# Reshaping a minibinder for a bacterial DUF433 protein

The surface this binder covers runs from helices bearing methionine, leucine and aromatic side chains to a patch of strands and loops rich in charged residues. It belongs to the target, a bacterial protein containing DUF433. All structures and changes in binding described here come from computation, not measurement.

Target sequence: MQFEDYFYFFEDEIRLKGHRIWIDDVVNYYHQGYSPEQIASEFPGLKLEVLYATIAYYLHNQAQIDAYITQLKAWRERQYQTARTNSMMHRLRERVQRSP

Starting binder, 90 residues in three helices: MSLKEILKEFYDELIKALEKNLKKIEKLKDPRLEKIYEEFKVLKVTAKKIKTANVSDNIKISVIEYADEQLLEALYPIERSEKYDKREKQ

Predicted complex (target, then binder):
Amino acid sequence: MQFEDYFYFFEDEIRLKGHRIWIDDVVNYYHQGYSPEQIASEFPGLKLEVLYATIAYYLHNQAQIDAYITQLKAWRERQYQTARTNSMMHRLRERVQRSP
Amino acid sequence: MSLKEILKEFYDELIKALEKNLKKIEKLKDPRLEKIYEEFKVLKVTAKKIKTANVSDNIKISVIEYADEQLLEALYPIERSEKYDKREKQ
Repeated sequence: MQFEDYFYFFEDEIRLKGHRIWIDDVVNYYHQGYSPEQIASEFPGLKLEVLYATIAYYLHNQAQIDAYITQLKAWRERQYQTARTNSMMHRLRERVQRSP
Repeated sequence: MSLKEILKEFYDELIKALEKNLKKIEKLKDPRLEKIYEEFKVLKVTAKKIKTANVSDNIKISVIEYADEQLLEALYPIERSEKYDKREKQ
């Protein structure tokens, strides 16, 4: 069985097959210093085999996946800032300032 | 339109946004969204109470600001959960 058999690759996402868990969810805990057992406790229902396969895949492709996660975080921040330009608070301030 | 009237309109919008998100989260049945769901339930009750409460306009604005931030923070987790749900239904 290949490592890639544990994942679904779609667009710019790497998801653990059969789970609502993405590789960055696991790697983020790993970066915080969580042991594999501690990580497993954060994802009820995740089989230990799949978790260890995910960590092994990450360690094998560490530079590529770290770069991907950095880009993902930057993209998320840009989406947040874009949404904020038309947030409820932004619109409220505009409405009060533009009152005739 | 007075600030008081403007704020009532924004409270109505906030309550509708919270209700829409609560319905989305209920359909997704994603345990990772449970904290967001509980927070939005509390925010909805709070918004309904504060909308008509005899409190300063600054307090009413602060509630909108806090709730708006929570709605913004929830965009990514909800969107990602929705992508999973659509893929599993194909």

Each candidate makes replacements in the working design, the best binder so far.

## Phenylalanine in place of Leu28, isoleucine in place of Glu65, glycine in place of Leu72

Leu28's backbone hydrogen-bonds to target Arg20, Glu65 meets target Met89 and Arg93, and Leu72 nestles against target Tyr80, Ala83, Arg84 and Ser87. Where does this candidate land relative to the working design?

Far below it, by prediction. No reliable bound arrangement emerges, so the new contacts are unknown. Glycine may both empty a packing site and destabilize the third helix.

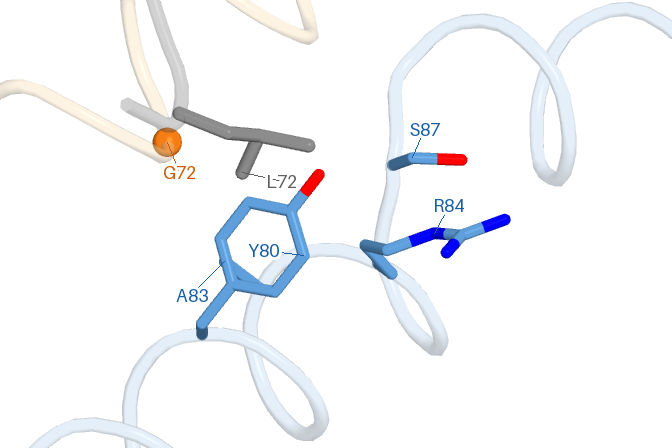
Glycine in place of Leu72, with the old side chain gray, the new residue orange, and target Tyr80, Ala83, Arg84 and Ser87 blue. Here and below, any dashes link polar atoms that lie close in one sampled model; a bond that most other predictions lack is treated as absent in the text.

## Aspartate in place of Ile6, glutamine in place of Glu13

In the first helix, Ile6 leans on target Arg95, while Glu13 touches target Met88 and forms a salt bridge with Arg91. Does this candidate hold the target more tightly?

Seemingly not; its predicted grip loosens. Asp6 pairs with Arg95, but binder Glu9 loses that pairing, and Gln13 only hydrogen-bonds to Arg91. The new salt bridge may not repay these losses.

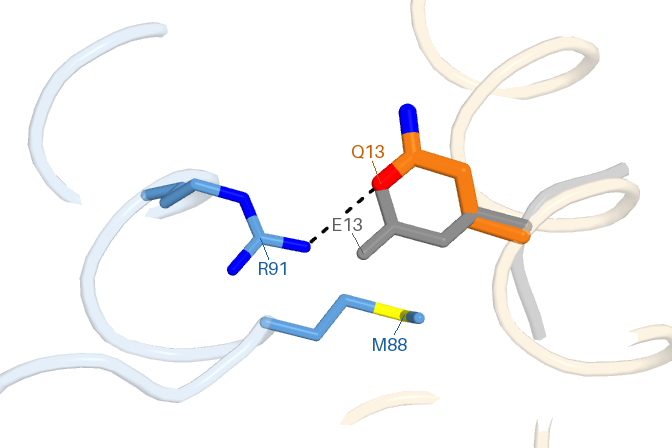
Glutamine in place of Glu13, beside target Met88 and Arg91.

## Glutamine in place of Arg32, tryptophan in place of Glu79

Arg32, in the second helix, reaches target Trp22, Asp25 and the Arg20 backbone. Glu79, in the third, has no lasting contact. What verdict would you give this pair?

Favourable; predicted binding goes up, and both are carried forward. Gln32 keeps only the backbone hydrogen bond, Trp79 lies against target Trp75, and binder Tyr76 reaches target Leu72. The added nonpolar packing plausibly outweighs the arginine's lost contacts.

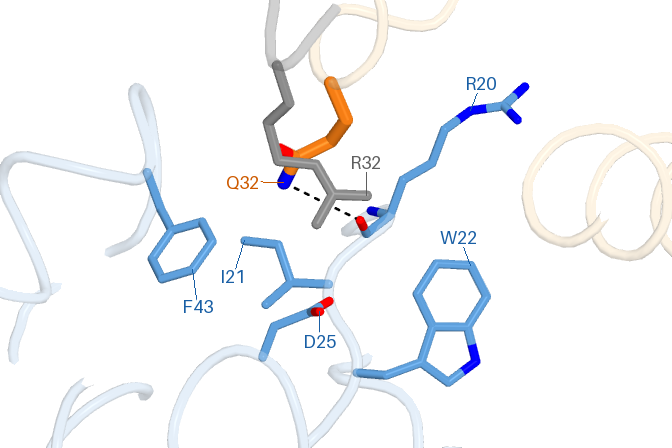
Glutamine in place of Arg32, near target Arg20, Trp22 and Asp25.

## Asparagine in place of Gln32, tryptophan in place of Tyr76, asparagine in place of Asp85

Gln32 bonds to the backbone of target Arg20, and Asp85 pairs with its charge. Tyr76 covers target Leu72, Trp75 and Arg76. Could you tell me whether these replacements improve affinity?

Yes, predicted affinity improves, and all three join the working design. Asn32 keeps the bond, Asn85 only grazes Arg20, and two other hydrogen bonds to that arginine disappear. Trp76 meets the same neighbours, and its larger ring may cover them better, though its contribution is not isolated.

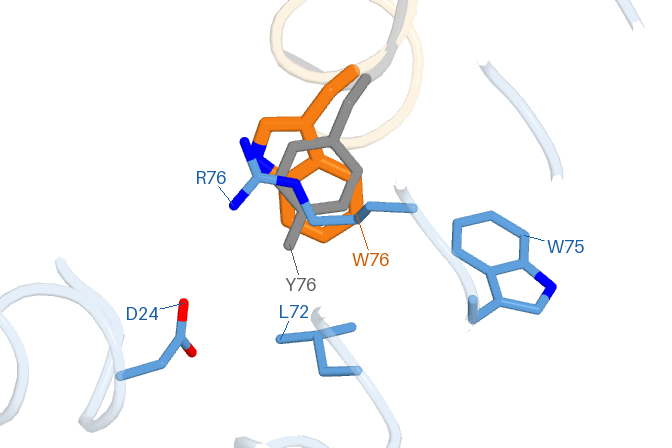
Tryptophan in place of Tyr76, beside target Leu72, Trp75 and Arg76.

## Glutamine in place of Leu3, serine in place of Glu73, valine in place of Leu75

The old residues merely brush target Val96, Tyr80 and Ala83, respectively. Where does this candidate land against the working design?

Below it, in the prediction. Gln3 rests on Val96, but Ser73 and Val75 make no lasting contact, and binder Arg87 leaves target Tyr8. Serine and valine suit helices less well, which may unsettle the third helix.

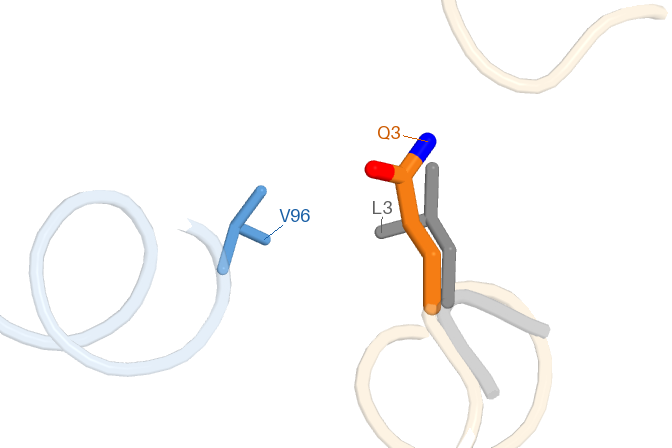
Glutamine in place of Leu3, beside target Val96.

## Isoleucine in place of Thr46, leucine in place of Ile64, glutamine in place of Glu73

Thr46 has no regular partner on the target, Ile64 sits against target Met88, Met89 and Leu92, and Glu73 skims target Tyr80. Does this candidate hold on more tightly?

Seemingly not; its modelled grip stays similar, and it is not kept. Leu64 touches only Met89, and binder Ile61 loses Leu92, suggesting that this nonpolar patch tolerates some repacking.

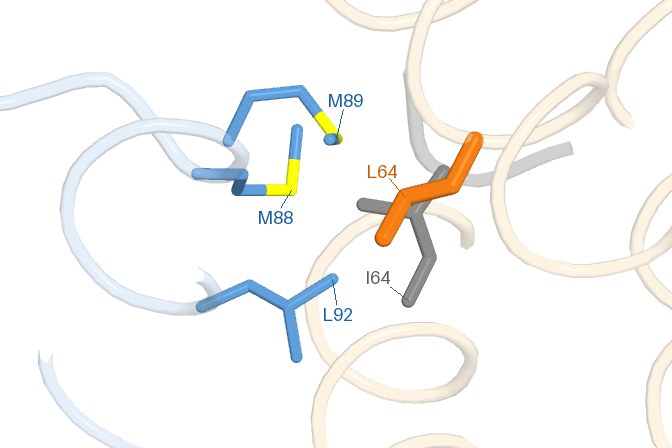
Leucine in place of Ile64, near target Met88, Met89 and Leu92.

## Glutamate in place of Met1, glutamine in place of Asp30, isoleucine in place of Glu65

Met1 grazes target Arg95 and Ser99. Asp30, in a loop, pairs with target Arg20, while Glu65 touches target Met89 and pairs with Arg93. What is your verdict?

Strongly unfavourable; computed binding falls sharply. Glu1 gains a salt bridge to Arg95, but Gln30 trades its bridge for a hydrogen bond and Ile65 retains only Met89. Losing the charge beside Arg20, or fitting a branched side chain at 65, may be costly.

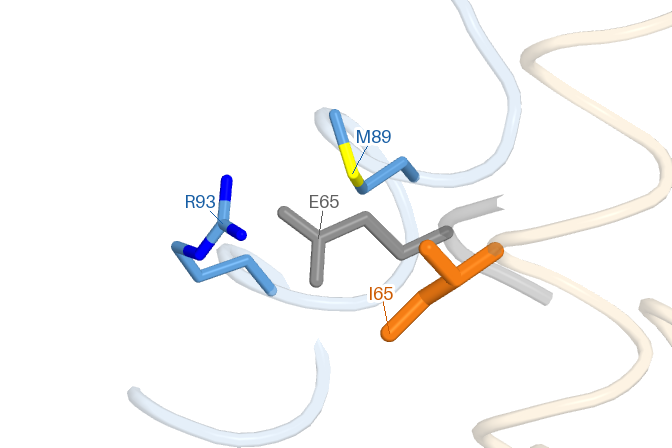
Isoleucine in place of Glu65, near target Met89 and Arg93.

## Phenylalanine in place of Leu7, histidine in place of Glu88

Leu7 touches target Leu92, and Glu88, near the binder's end, pairs with target Arg15. Would you say these replacements improve affinity?

No, predicted affinity is steady, and the working design stands. Phe7 still meets Leu92, while His88 only brushes target Tyr8 and Arg15. The lost salt bridge probably contributes little.

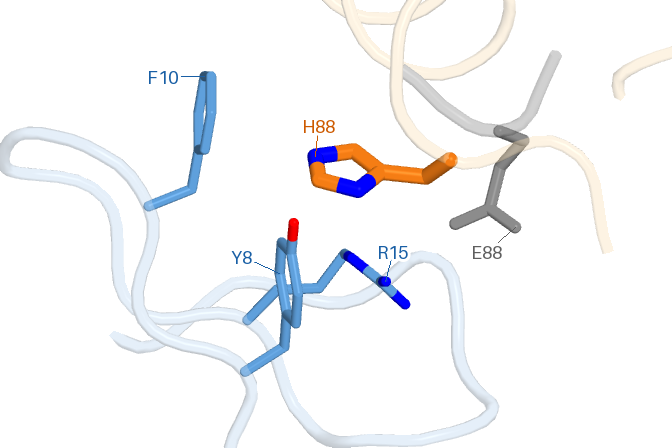
Histidine in place of Glu88, near target Tyr8, Phe10 and Arg15.

## Threonine in place of Ile6, arginine in place of Tyr84

Ile6 contacts target Arg95, and Tyr84 lies among target Arg15, Arg20 and Trp22. Where does this candidate fall relative to the working design?

Far below it, as modelled. Thr6 keeps its contact, but Arg84 loses Trp22 and brings positive charge close to Arg15 and Arg20. Repulsion and lost ring packing are likely contributors.

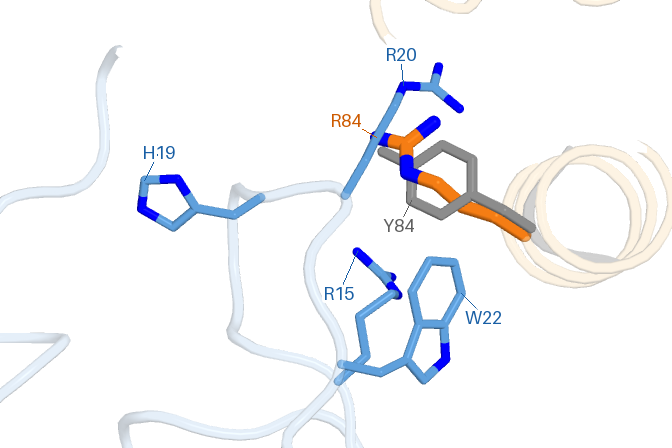
Arginine in place of Tyr84, near target Arg15, Arg20 and Trp22.

## Lysine in place of Ile61, tyrosine in place of Leu72

Along the third helix, Ile61 meets target Leu92, and Leu72 meets target Tyr80, Ala83 and Arg84. Does this candidate grip more tightly?

Seemingly not; its predicted hold loosens greatly. Lys61 scarcely reaches target Met89 and Leu92, while Tyr72 keeps its neighbours and hydrogen-bonds to Arg84. A charge probably suits the nonpolar patch poorly, and the ring may be too bulky.

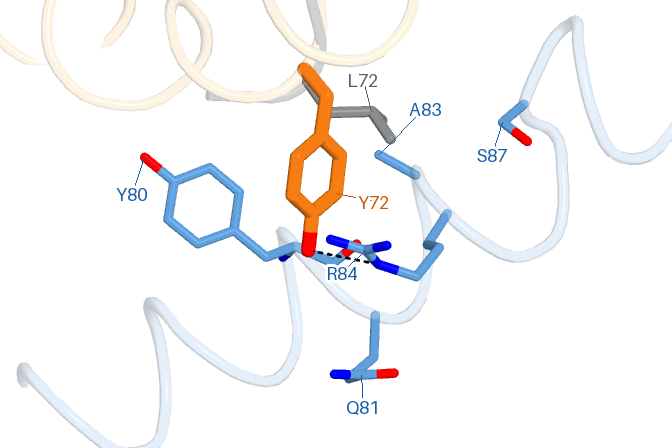
Tyrosine in place of Leu72, beside target Tyr80, Ala83 and Arg84.

## Threonine in place of Ala17, alanine in place of Glu65, glutamine in place of Glu73

Ala17 makes no lasting contact, Glu65 engages target Met89 and Arg93, and Glu73 skims target Tyr80. What verdict does this candidate earn?

Favourable; computed binding rises, and all three are kept. Thr17 brushes target Met88, Ala65 retains Met89 without the Arg93 salt bridge, and Gln73 still skims Tyr80. These contacts do not explain the gain, though alanine's preference for helices may help.

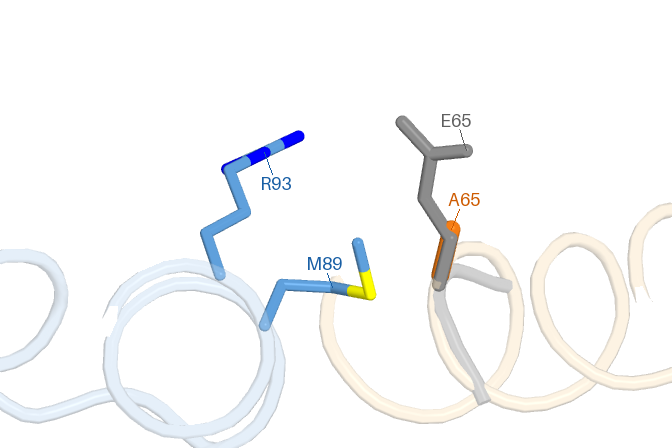
Alanine in place of Glu65, near target Met89 and Arg93.

## Isoleucine in place of Leu14, glutamine in place of Arg80

Leu14 touches target Met88. Arg80 rests on target Trp22 and forms salt bridges with target Glu13, Asp24 and Asp25. Can you tell whether affinity improves?

No, predicted affinity drops steeply. Ile14 keeps Met88 and Gln80 keeps Trp22, but all three bridges vanish, as does one from binder Lys83 to target Glu11. This acidic cluster apparently needs a positive partner.

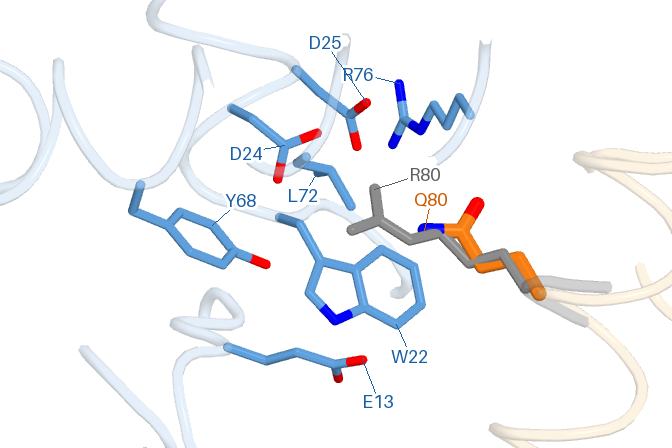
Glutamine in place of Arg80, near target Glu13, Trp22, Asp24 and Asp25.

## Valine in place of Glu13, glutamate in place of Ile64

Binder Glu13 meets target Met88 and Arg91, while Ile64 lies against target Met88, Met89 and Leu92. Where does this candidate land?

Below the working design, by prediction. Val13 loses the Arg91 salt bridge, and Glu64 touches only Met89. Leucine at 64 sheds the same contacts without evident cost, so the new charge or the missing bridge is the likelier cause.

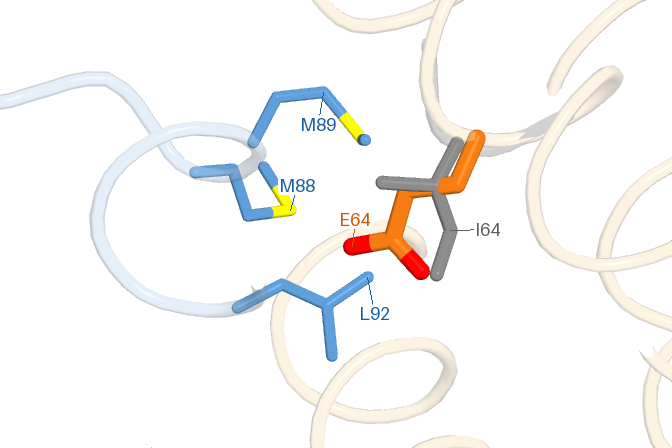
Glutamate in place of Ile64, near target Met88, Met89 and Leu92.

## Phenylalanine in place of both Leu3 and Leu72, histidine in place of Tyr84

Leu3 grazes target Val96. Leu72 contacts target Tyr80, Ala83, Arg84 and Ser87, and Tyr84 contacts target Arg15, Arg20 and Trp22. Does this candidate hold on more firmly?

Seemingly not; its computed grip is much weaker. Phe3 settles on Val96 and His84 keeps its neighbours, but Phe72 loses Ser87 and binder Glu69 parts from Tyr80. A ring at 72 may again fit poorly, although histidine could share the blame.

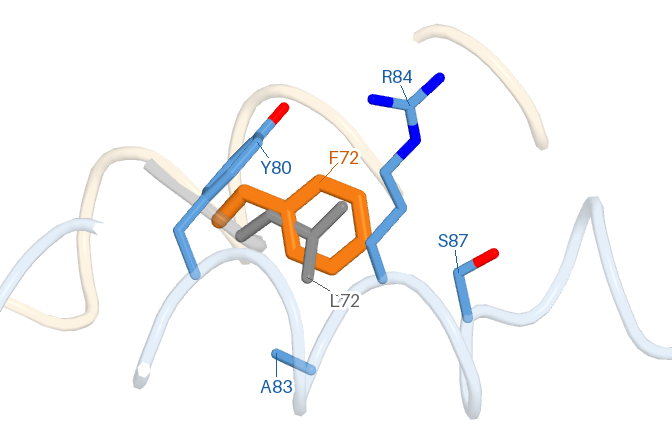
Phenylalanine in place of Leu72, near target Tyr80, Ala83, Arg84 and Ser87.

## Aspartate in place of Glu13, isoleucine in place of Trp76

Binder Glu13 engages target Met88 and Arg91, and Trp76 covers target Leu72, Trp75 and Arg76. How would you judge this pair?

Very unfavourable; predicted binding goes far down. Asp13 preserves both contacts, while Ile76 exchanges target Leu72 for Gln79. Loss of the broad aromatic face seems the likelier reason.

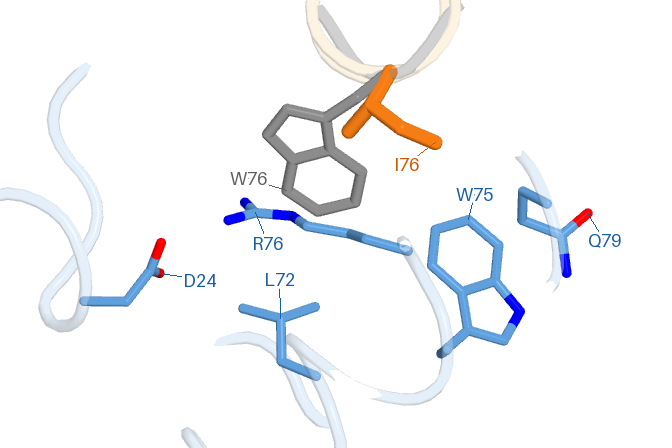
Isoleucine in place of Trp76, near target Leu72, Trp75, Arg76 and Gln79.

## Glycine in place of Asn32, serine in place of Asp68, asparagine in place of Leu75

Asn32 bonds to the target's Arg20 backbone, Asp68 to its Ser87 and the backbone of Met88 and Met89, and Leu75 brushes its Ala83. Could you say whether affinity improves?

No, expected affinity is about level, and the candidate is set aside. Gly32 loses contact, Ser68 holds only Met89, and Asn75 still brushes Ala83. A hydrogen bond gained between binder Ser81 and Arg20 may partly compensate.

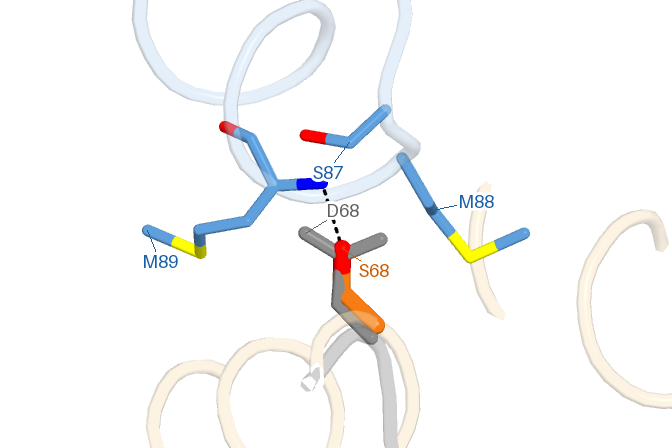
Serine in place of Asp68, near target Ser87, Met88 and Met89.

## What does this target want from a binder?

The best design overall: MSLKEILKEFYDELIKTLEKNLKKIEKLKDPNLEKIYEEFKVLKVTAKKIKTANVSDNIKISVIAYADEQLLQALWPIWRSEKYNKREKQ

It carries Thr17, Asn32, Ala65, Gln73, Trp76, Trp79 and Asn85, and is predicted to bind far better than the start, with a confidently modelled interface.

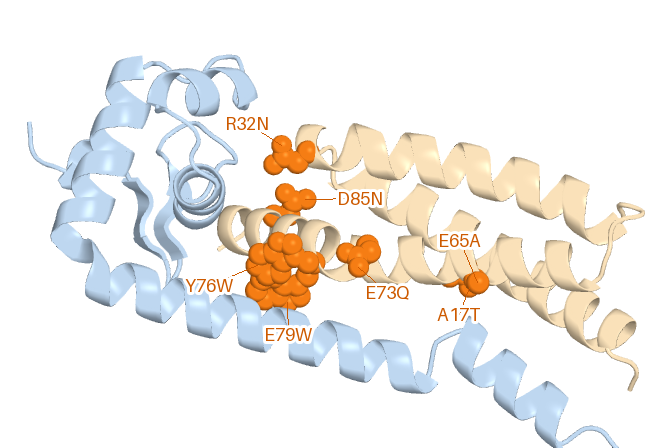
The final complex, with the target pale blue, the binder pale orange and side chains that differ from the start as orange spheres.

Because replacements come in groups, each position's role is inferred. The predictions favour a third helix offering leucine at 72, tryptophans at 76 and 79 against target Trp75, arginine at 80 for the acidic cluster, and tyrosine at 84 beside target Arg15 and Arg20.

They also favour keeping the binder's nonpolar Phe10, Ile61 and Ile64 over the patch of target Met88, Met89 and Leu92, with acidic residues at binder positions 9, 13 and 30 facing target Arg95, Arg91 and Arg20. The salt bridges from binder positions 32, 65, 85 and 88 appear dispensable.

In the binder, the predictions argue against glycine or aromatic rings at 72, charges at 61 or 64, a smaller side chain at 76, a neutral residue at 80 and a positive one at 84.